Changing a nanobody against FlgN

The starting design is a 124-residue nanobody that lays its CDR2 along a short strand of the FlgN protein from Desulfovibrionaceae, while CDR3 rests on the adjoining helix.

Target sequence: MAETLNLLDQALDIGHEELQYLVAGEVDEASDAAERRGFLTTKALETKESVSLDQILDKLNKLKNLQGQLTSEAKKLHASLKSDIGRVKKENVRFKGYGSVVRGASLMPNRYINKVG

Starting binder sequence: QVQLVESGGGLVQAGDSLRVSCAGSGFTFSTALLGWFRQAPGKEREFVASILFNGLLVYADSVRGRFTISRDNAESMMYLQMNSLKPEDTAVYYCAASEGDFDFGNIIASFPYWGQGTQVTVSS

Predicted structure:
């Protein structure tokens, strides 16, 4: 299997773990998973390999669908945390990256976290 | 004004090689999404190859292993080296470009800019 496709599969696996963390309310673990997913996706898409159109589209469509699920769960979690006022500032920074629809080059994950404080 | 000009088409025999070229102007070539498409008589235009994401090479299954796409940013040229040509490869070959994103749900819509095409004919 081409390295590109293998890296995209790894990104999908990490993204499914990320989804589980978001559902469980585990923001720090979700953030770490998102960073790893972004690294794998970037590396996959910067290779100079050749790949089959059908295979790459299959992986990218799956990633796009997963991104939609991740965005939806992140919004739910953000709303829940916002109503629990104690740590809203910190958690708001971590969720800013989930708000966009992803196309082509924008399949890169948004950052959950820009600062802690 | 965006322009894409294909060249290098012609008549060849099955098994031959042929290289087609695309000269681009009027847009930032080095950051553009670039691709080759083809249309045989009576058929819909189909994807052949593209260079994505600063170097990822994507091919239709029907040409993978026989065709090689490449880009020369200094000359604003894109190339398609076609080896082991078959009569089924007979088509008008189109160069396409976009300054936007690749639309994985509708590949042709990703490319608003097209050349006039160059005819490749492969005789048996």
């Amino acid at each position: 299997m081409a390295e590109t496709l293998n890296l995209l599969d790894q990104a999908l696996d990490i993204g499914h773990e990320e989804l589980q963390y978001l559902v469980a309310g585990e923001v720090d673990e979700a953030s770490d998973a998102a960073e790893r997913r972004g690294f794998l996706t970037t590396k996959a898409l910067e290779t100079k390999e050749s790949v089959s159109l059908d295979q790459i589209l299959d992986k990218l469509n799956k990633l796009k669908n997963l991104q939609g699920q991740l965005t939806s769960e992140a919004k739910k979690l953000h709303a829940s945390l916002k109503s629990d006022i104690g740590r809203v500032k910190k958690e708001n920074v971590r969720f800013k990256g989930y708000g966009s629809v992803v196309r082509g080059a924008s399949l890169m994950p948004n950052r959950y976290i820009n600062k802690v404080g | 004004q965006v322009q894409l000009v294909e060249s290098g088409g012609g008549l060849v025999q099955a098994g031959d090689s042929l290289r087609v070229s695309c000269a681009g102007s009027g847009f930032t070539f080095s950051t553009a999404l670039l691709g080759w498409f083809r249309q045989a008589p009576g058929k819909e235009r189909e994807f052949v190859a593209s260079i994505l994401f600063n170097g990822l090479l994507v091919y239709a299954d029907s040409v993978r292993g026989r065709f090689t796409i490449s880009r020369d940013n200094a000359e604003s040229m894109m190339y398609l080296q076609m080896n082991s040509l078959k009569p089924e490869d007979t088509a008008v070959y189109y160069c396409a470009a976009s300054e936007g994103d690749f639309d994985f749900g509708n590949i042709i819509a990703s490319f608003p800019y097209w050349g006039q095409g160059t005819q490749v004919t492969v005789s048996s």

Numbering runs sequentially along each chain, with no antibody scheme. Binder L56, L57 and Y59 pair through backbone hydrogen bonds with target T47, E49, V51 and L53. Binder F47, V58 and I107 gather around target L53, and binder F104 lies against target L57, L60 and L107. However plausible they seem, these structures and all the binding effects below are computed predictions, not measurements. Each variant is built from and compared with the incumbent, the best design so far.

1. Q: Binder F53 in CDR2 and F102 in CDR3 have no consistent contact with the target. What does F53M+F102Y do? A: The variant ranks lower, and the starting design remains the incumbent. No reliable bound arrangement emerges. Either phenylalanine might support its loop's shape, but the contacts offer no explanation.

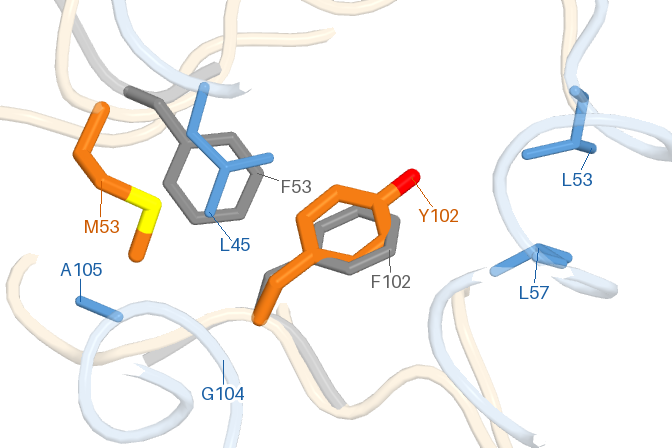
F53M+F102Y is laid onto the earlier pose near target L45, L53 and L57, with old side chains gray, new ones orange and target residues blue. Each close-up shows one of several predicted models, with close polar atoms joined by dashes; the text counts only contacts that most of the models share.

2. Q: Binder L57 in CDR2 pairs with the backbone of target E49 and V51 and touches S50. How does L57R fare? A: It is a predicted gain and becomes the incumbent. Arginine keeps those contacts, and binder D101 now meets target R111. A long, positive side chain may suit the polar surroundings of target E49 better than leucine, although no salt bridge appears.

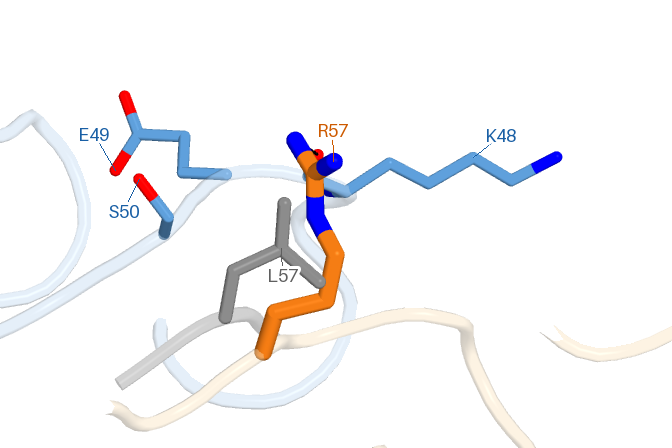
L57R is shown beside target K48, E49 and S50.

3. Q: Binder T31 in CDR1 has a backbone hydrogen bond to target R111, binder N54 in CDR2 touches target E46, and D103 and G105 in CDR3 have no regular partner. What follows from T31Q+N54V+D103E+G105L? A: The predicted effect is negative, so the changes are dropped. The binder shifts, with Q31 and E103 unengaged, V54 grazing target K48 and L105 reaching target L63. Lost contacts with target I56, R111 and Y112 may outweigh the new ones, but no single change can be blamed.

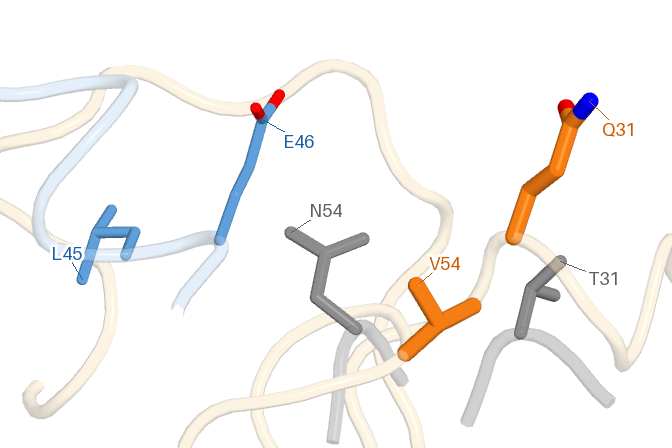
N54V+T31Q is drawn with target L45 and E46.

4. Q: What if binder N54, resting on target E46, is changed alone by N54Y? A: This variant ranks lower and is set aside. The tyrosine reaches target T42, L45 and M108 in an altered pose, while binder R57 loses its backbone bond to target E49 and its contact with S50. Accommodating the ring in this version of the loop seems to disturb the strand pairing.

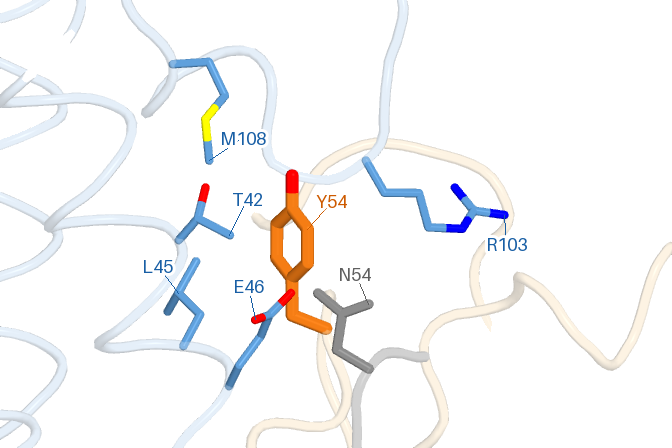
N54Y appears with target T42, L45, E46 and M108, the old binder laid onto the new pose.

5. Q: Binder L56 in CDR2 lies against target L45 and pairs with the backbone of T47. What is the effect of L56Y? A: It is predicted to be severely damaging, and leucine stays. The variant has no dependable placement on the target. Tyrosine is probably too bulky or too polar for a spot so close to the paired backbones.

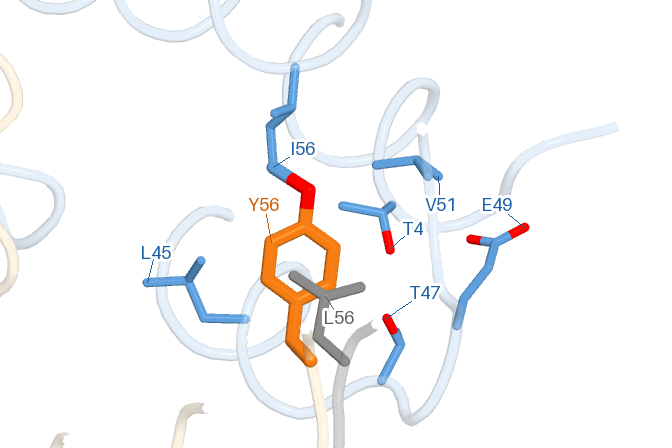
L56Y is shown among target T4, L45, T47, E49 and V51.

6. Q: Binder R57 pairs with target E49 and V51 and leans on S50. How does R57N compare? A: The result is a predicted loss, so arginine is kept. The backbone bonds survive, but the contact with target S50 goes, and the binder moves, trading contacts elsewhere. Polarity alone appears insufficient here, and arginine's length or charge may matter.

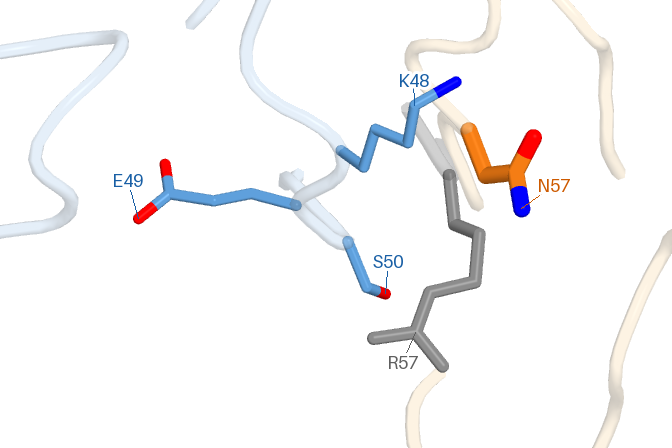
R57N is drawn next to target K48, E49 and S50.

7. Q: Binder Y59 in CDR2 touches target S50 and pairs with V51 and L53, while G105 in CDR3 makes no lasting contact. What does Y59R+G105L do? A: It ranks higher and takes over as incumbent. In a shifted pose, binder R59 retains both backbone bonds and lies against target V51 and S52, while binder L105 meets target K64. Leucine against the hydrocarbon part of lysine may add useful packing, though the two changes cannot be separated, and G105L also belongs to lower-ranking variant 3.

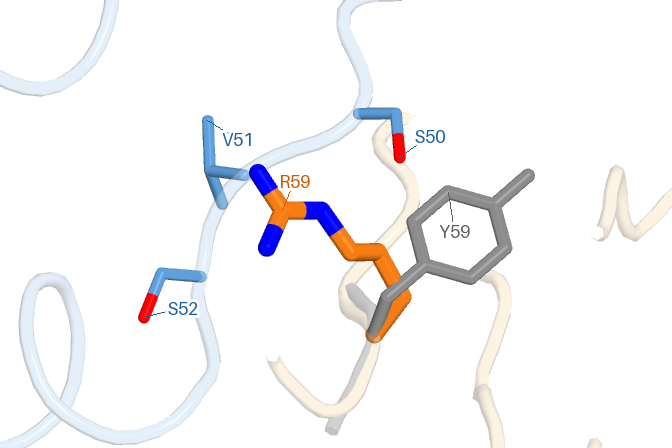
Y59R is shown with target S50, V51 and S52.

8. Q: Binder N54 now hydrogen-bonds to the backbone of target L45, binder R59 pairs with target V51 and L53, and I108 in CDR3 touches target L57. What comes of N54Y+R59Y+I108R? A: A large predicted loss leaves the incumbent in place. The complex cannot be modelled with confidence. N54Y may contribute, given variant 4, but its share is unknown.

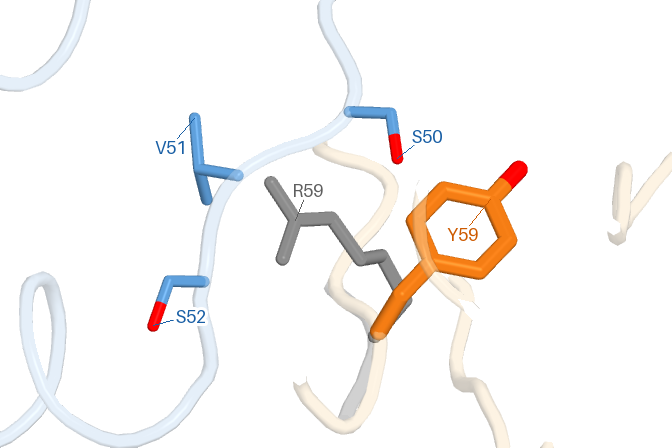
R59Y is laid onto the earlier pose beside target S50, V51 and S52.

9. Q: Binder G55 in CDR2 skims target T47, K48 and E49, while binder L56 contacts target T4, L45 and V51 and pairs with T47. Where does G55Q+L56Y rank? A: It ranks far lower and is discarded. No convincing docking arrangement is found. L56Y has a similar effect alone, so this says little about G55Q.

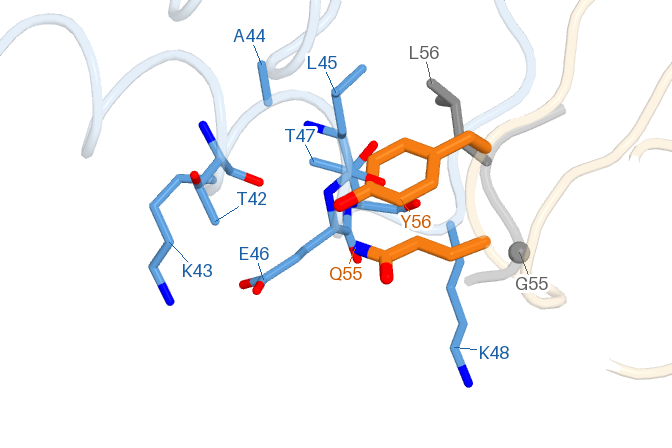
G55Q+L56Y is overlaid on the earlier pose along target T42 to K48.

10. Q: In CDR2, N54 bonds to target L45, G55 skims target T47 to E49, V58 rests on target L53 and I56, and R59 pairs with target V51 and L53. How does N54F+G55D+V58Y+R59Y fare? A: The predicted effect is strongly negative, and none of it is kept. The binder's position becomes uncertain. A ring at binder position 58 could crowd the helix, and aspartate could repel target E46 or E49, but neither idea is tested alone.

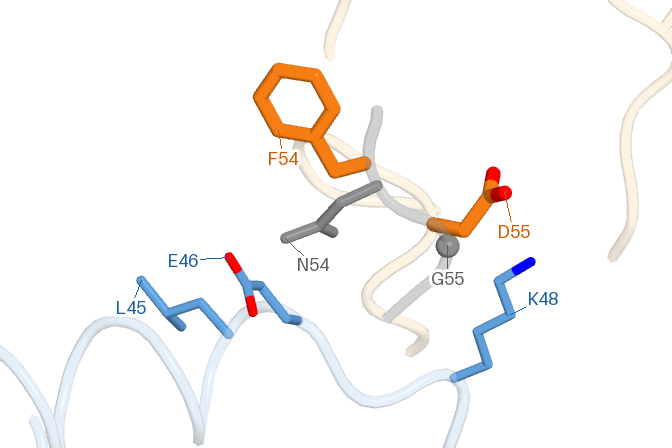
N54F+G55D is laid onto the earlier pose near target L45, E46 and K48.

11. Q: L52 and F53 in CDR2 have no stable partner, binder N54 bonds to target L45, and binder R59 pairs with target V51 and L53. What does L52N+F53S+N54Y+R59Y do? A: The set is predicted to be advantageous and becomes the incumbent. Binder N52 now bonds to the backbone of target L45, Y54 rests on target E46, and Y59 regains target S50 while keeping its pairing. Asparagine at 52 may take over the former job of N54, which would explain why Y54 is accommodated here, unlike in variant 4. No variant isolates that effect.

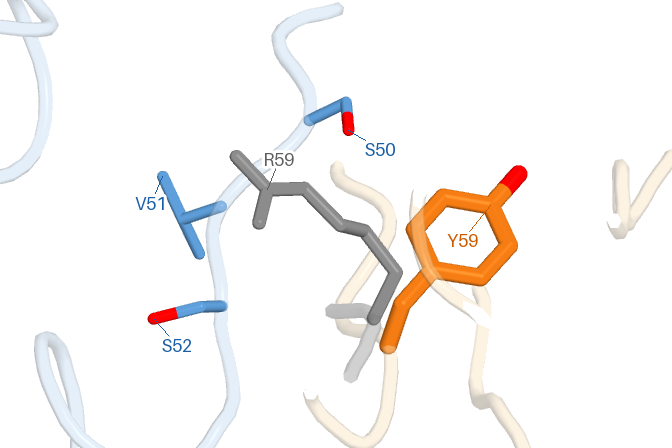
R59Y is drawn with target S50, V51 and S52.

12. Q: Binder N52 bonds to target L45, binder L56 contacts target T4, L45, T47 and E49, and binder R57 runs along target E49 to V51. What follows from N52Y+L56R+R57I? A: The predicted loss is large, and the incumbent stands. No trustworthy pose remains. Removing the asparagine's hydrogen bond, putting charge against target L45 and giving up arginine at binder position 57 are all plausible causes.

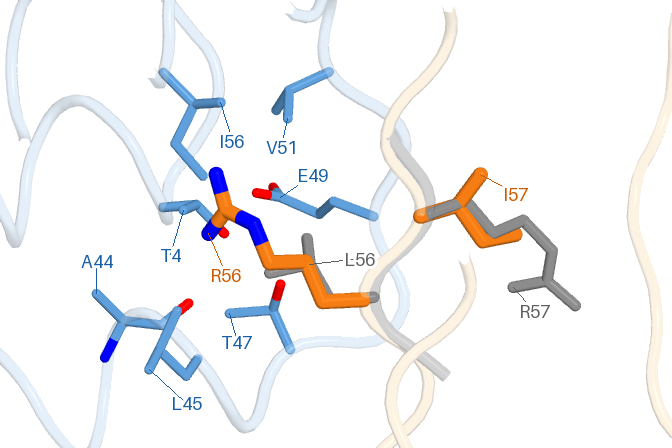
L56R+R57I is overlaid on the earlier pose near target T4, L45, T47, E49 and V51.

13. Q: Binder Y59 touches target S50 and pairs with V51 and L53, while F102 and D103 in CDR3 only brush target L45. How does Y59W+F102Y+D103S compare? A: It is predicted to be tolerated, ranking about level, and the incumbent is retained. All three positions keep their contacts, though binder R64 leaves target S52. Position 59 probably works mainly through its backbone, since tyrosine, arginine and tryptophan all support the same pairing.

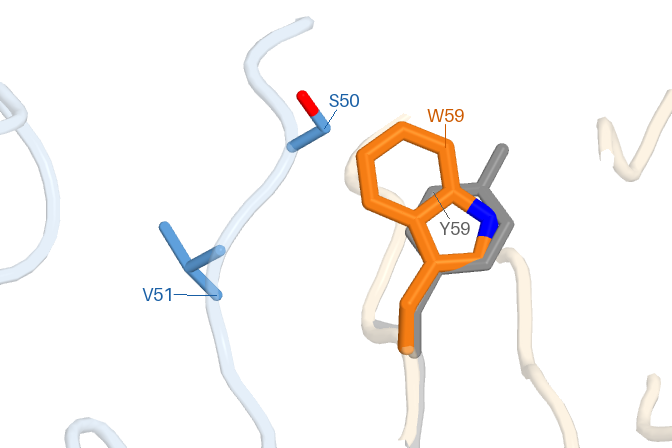
Y59W is shown beside target S50 and V51.

14. Q: Binder Y54 rests on target E46, binder L56 sits among target T4, L45, T47 and E49, and binder F102 grazes target L45. What is the effect of Y54H+L56Y+F102S? A: The variant ranks far lower and is not carried forward. Its binding mode is unresolved, as in both earlier variants with L56Y. That change is the likeliest cause, leaving the other two hard to judge.

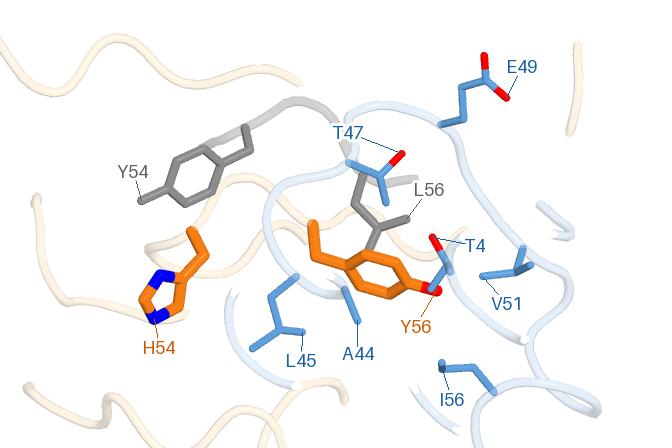
Y54H+L56Y appears with target T4, L45, T47, E49 and V51.

15. Q: Binder R57 lies along target E49 to V51, and F104 in CDR3 contacts target L45, L60 and L63. What comes of R57N+F104M? A: The pair is predicted to be damaging and is dropped. Binder N57 keeps the strand contacts, but M104 touches only target L45, and binder L56 loses its backbone bond to target T47. Flexible methionine may span the leucines less well than a ring, although R57N alone already ranks lower in variant 6.

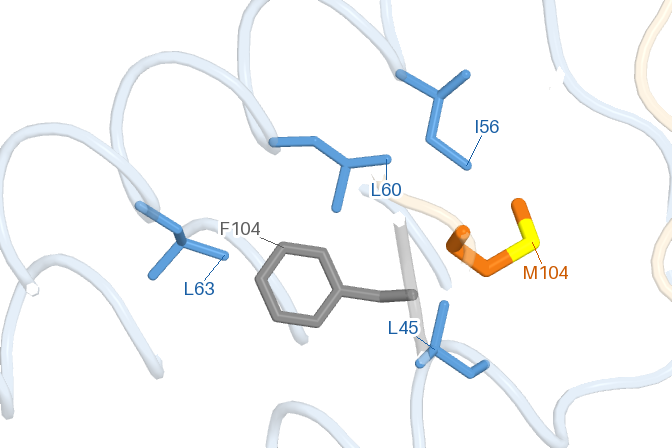
F104M is drawn among target L45, I56, L60 and L63.

16. Q: L33 in CDR1 has no regular partner, binder N52 bonds to target L45, binder Y54 touches target E46, and binder G55 skims target T47 to E49. Where does L33F+N52L+Y54G+G55K rank? A: It ranks lower, leaving the incumbent unchanged. Binder F33 and G54 make no lasting contact, L52 only brushes target L45, and K55 takes up the contact with target E46. Leucine's side chain cannot form the hydrogen bond that asparagine supplies, which may account for part of the loss.

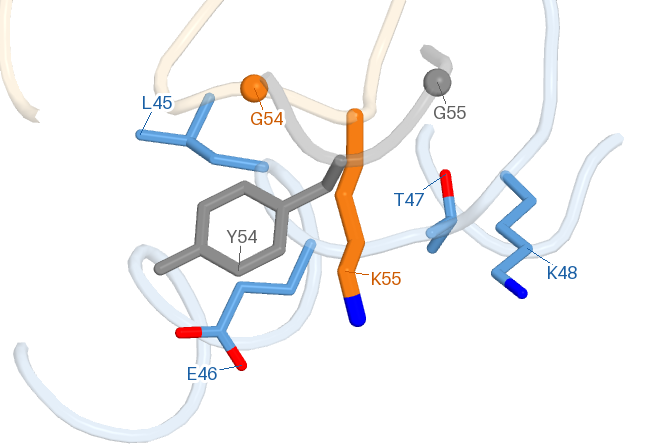
Y54G+G55K is shown with target L45, E46, T47 and K48.

17. Q: In CDR3, D101 has no consistent contact, F104 lies on target L45, L60 and L63, and I108 touches target L53 and L57. What does D101P+F104Y+I108R do? A: The predicted effect is positive, making this the incumbent. As the pose shifts, binder P101 grazes target I113 to K115, Y104 keeps target L45 and L60, and L105 gains target N61, while binder R108 has no steady partner. Proline may settle the loop near the target's tail, but several hydrophobic contacts disappear, so the contacts do not clearly explain the gain.

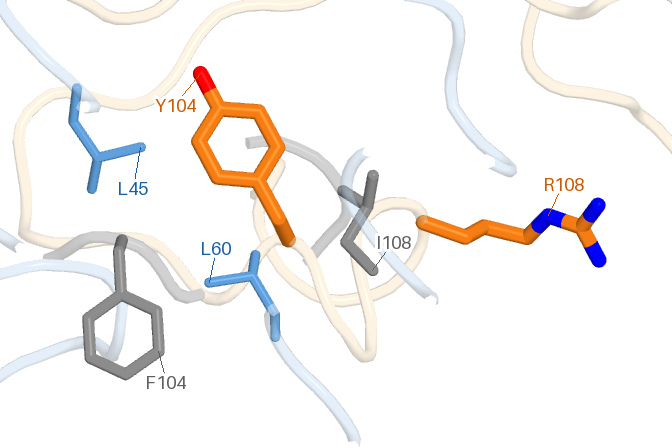
F104Y+I108R appears with target L45 and L60, the old binder laid onto the new pose.

Variant 17 is the best design overall and ranks far higher than the start, with a confidently predicted interface. It carries L52N+F53S+N54Y+L57R+D101P+F104Y+G105L+I108R, with position 59 back at tyrosine.

Final binder sequence: QVQLVESGGGLVQAGDSLRVSCAGSGFTFSTALLGWFRQAPGKEREFVASINSYGLRVYADSVRGRFTISRDNAESMMYLQMNSLKPEDTAVYYCAASEGPFDYLNIRASFPYWGQGTQVTVSS

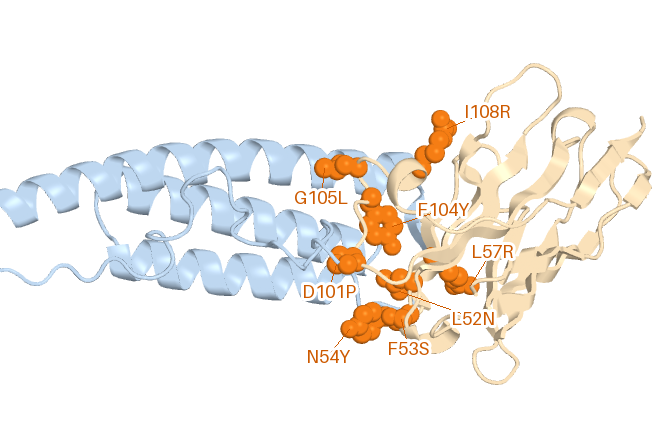
The whole final complex shows the target in pale blue, the binder in pale orange and side chains that differ from the start as orange spheres.

Against this target, the predictions favor a binder whose positions 56, 57 and 59 pair with the backbone of target T47, E49, V51 and L53. They prefer leucine at 56 and arginine at 57, while 59 accepts several large side chains. Hydrophobic binder F47 and V58 cover target L53 at both start and finish, though neither is tested alone. Nearby, the favored combination has binder N52 bonding to the backbone of target L45, binder Y54 bonding to target E46, and glycine retained at 55.

In CDR3, the predictions favor an aromatic ring at 104 against target L45 and L60, and leucine at 105 against target L60, N61 and K64. Binder F102 adds backbone pairing with target N114, and binder D103 rests on target I113. These CDR3 preferences are less certain because they come from grouped changes.

The clearest thing to avoid is tyrosine at binder position 56. The predictions also disfavor asparagine at 57 and, more tentatively, a CDR2 with no asparagine at either 52 or 54 to reach the target's backbone.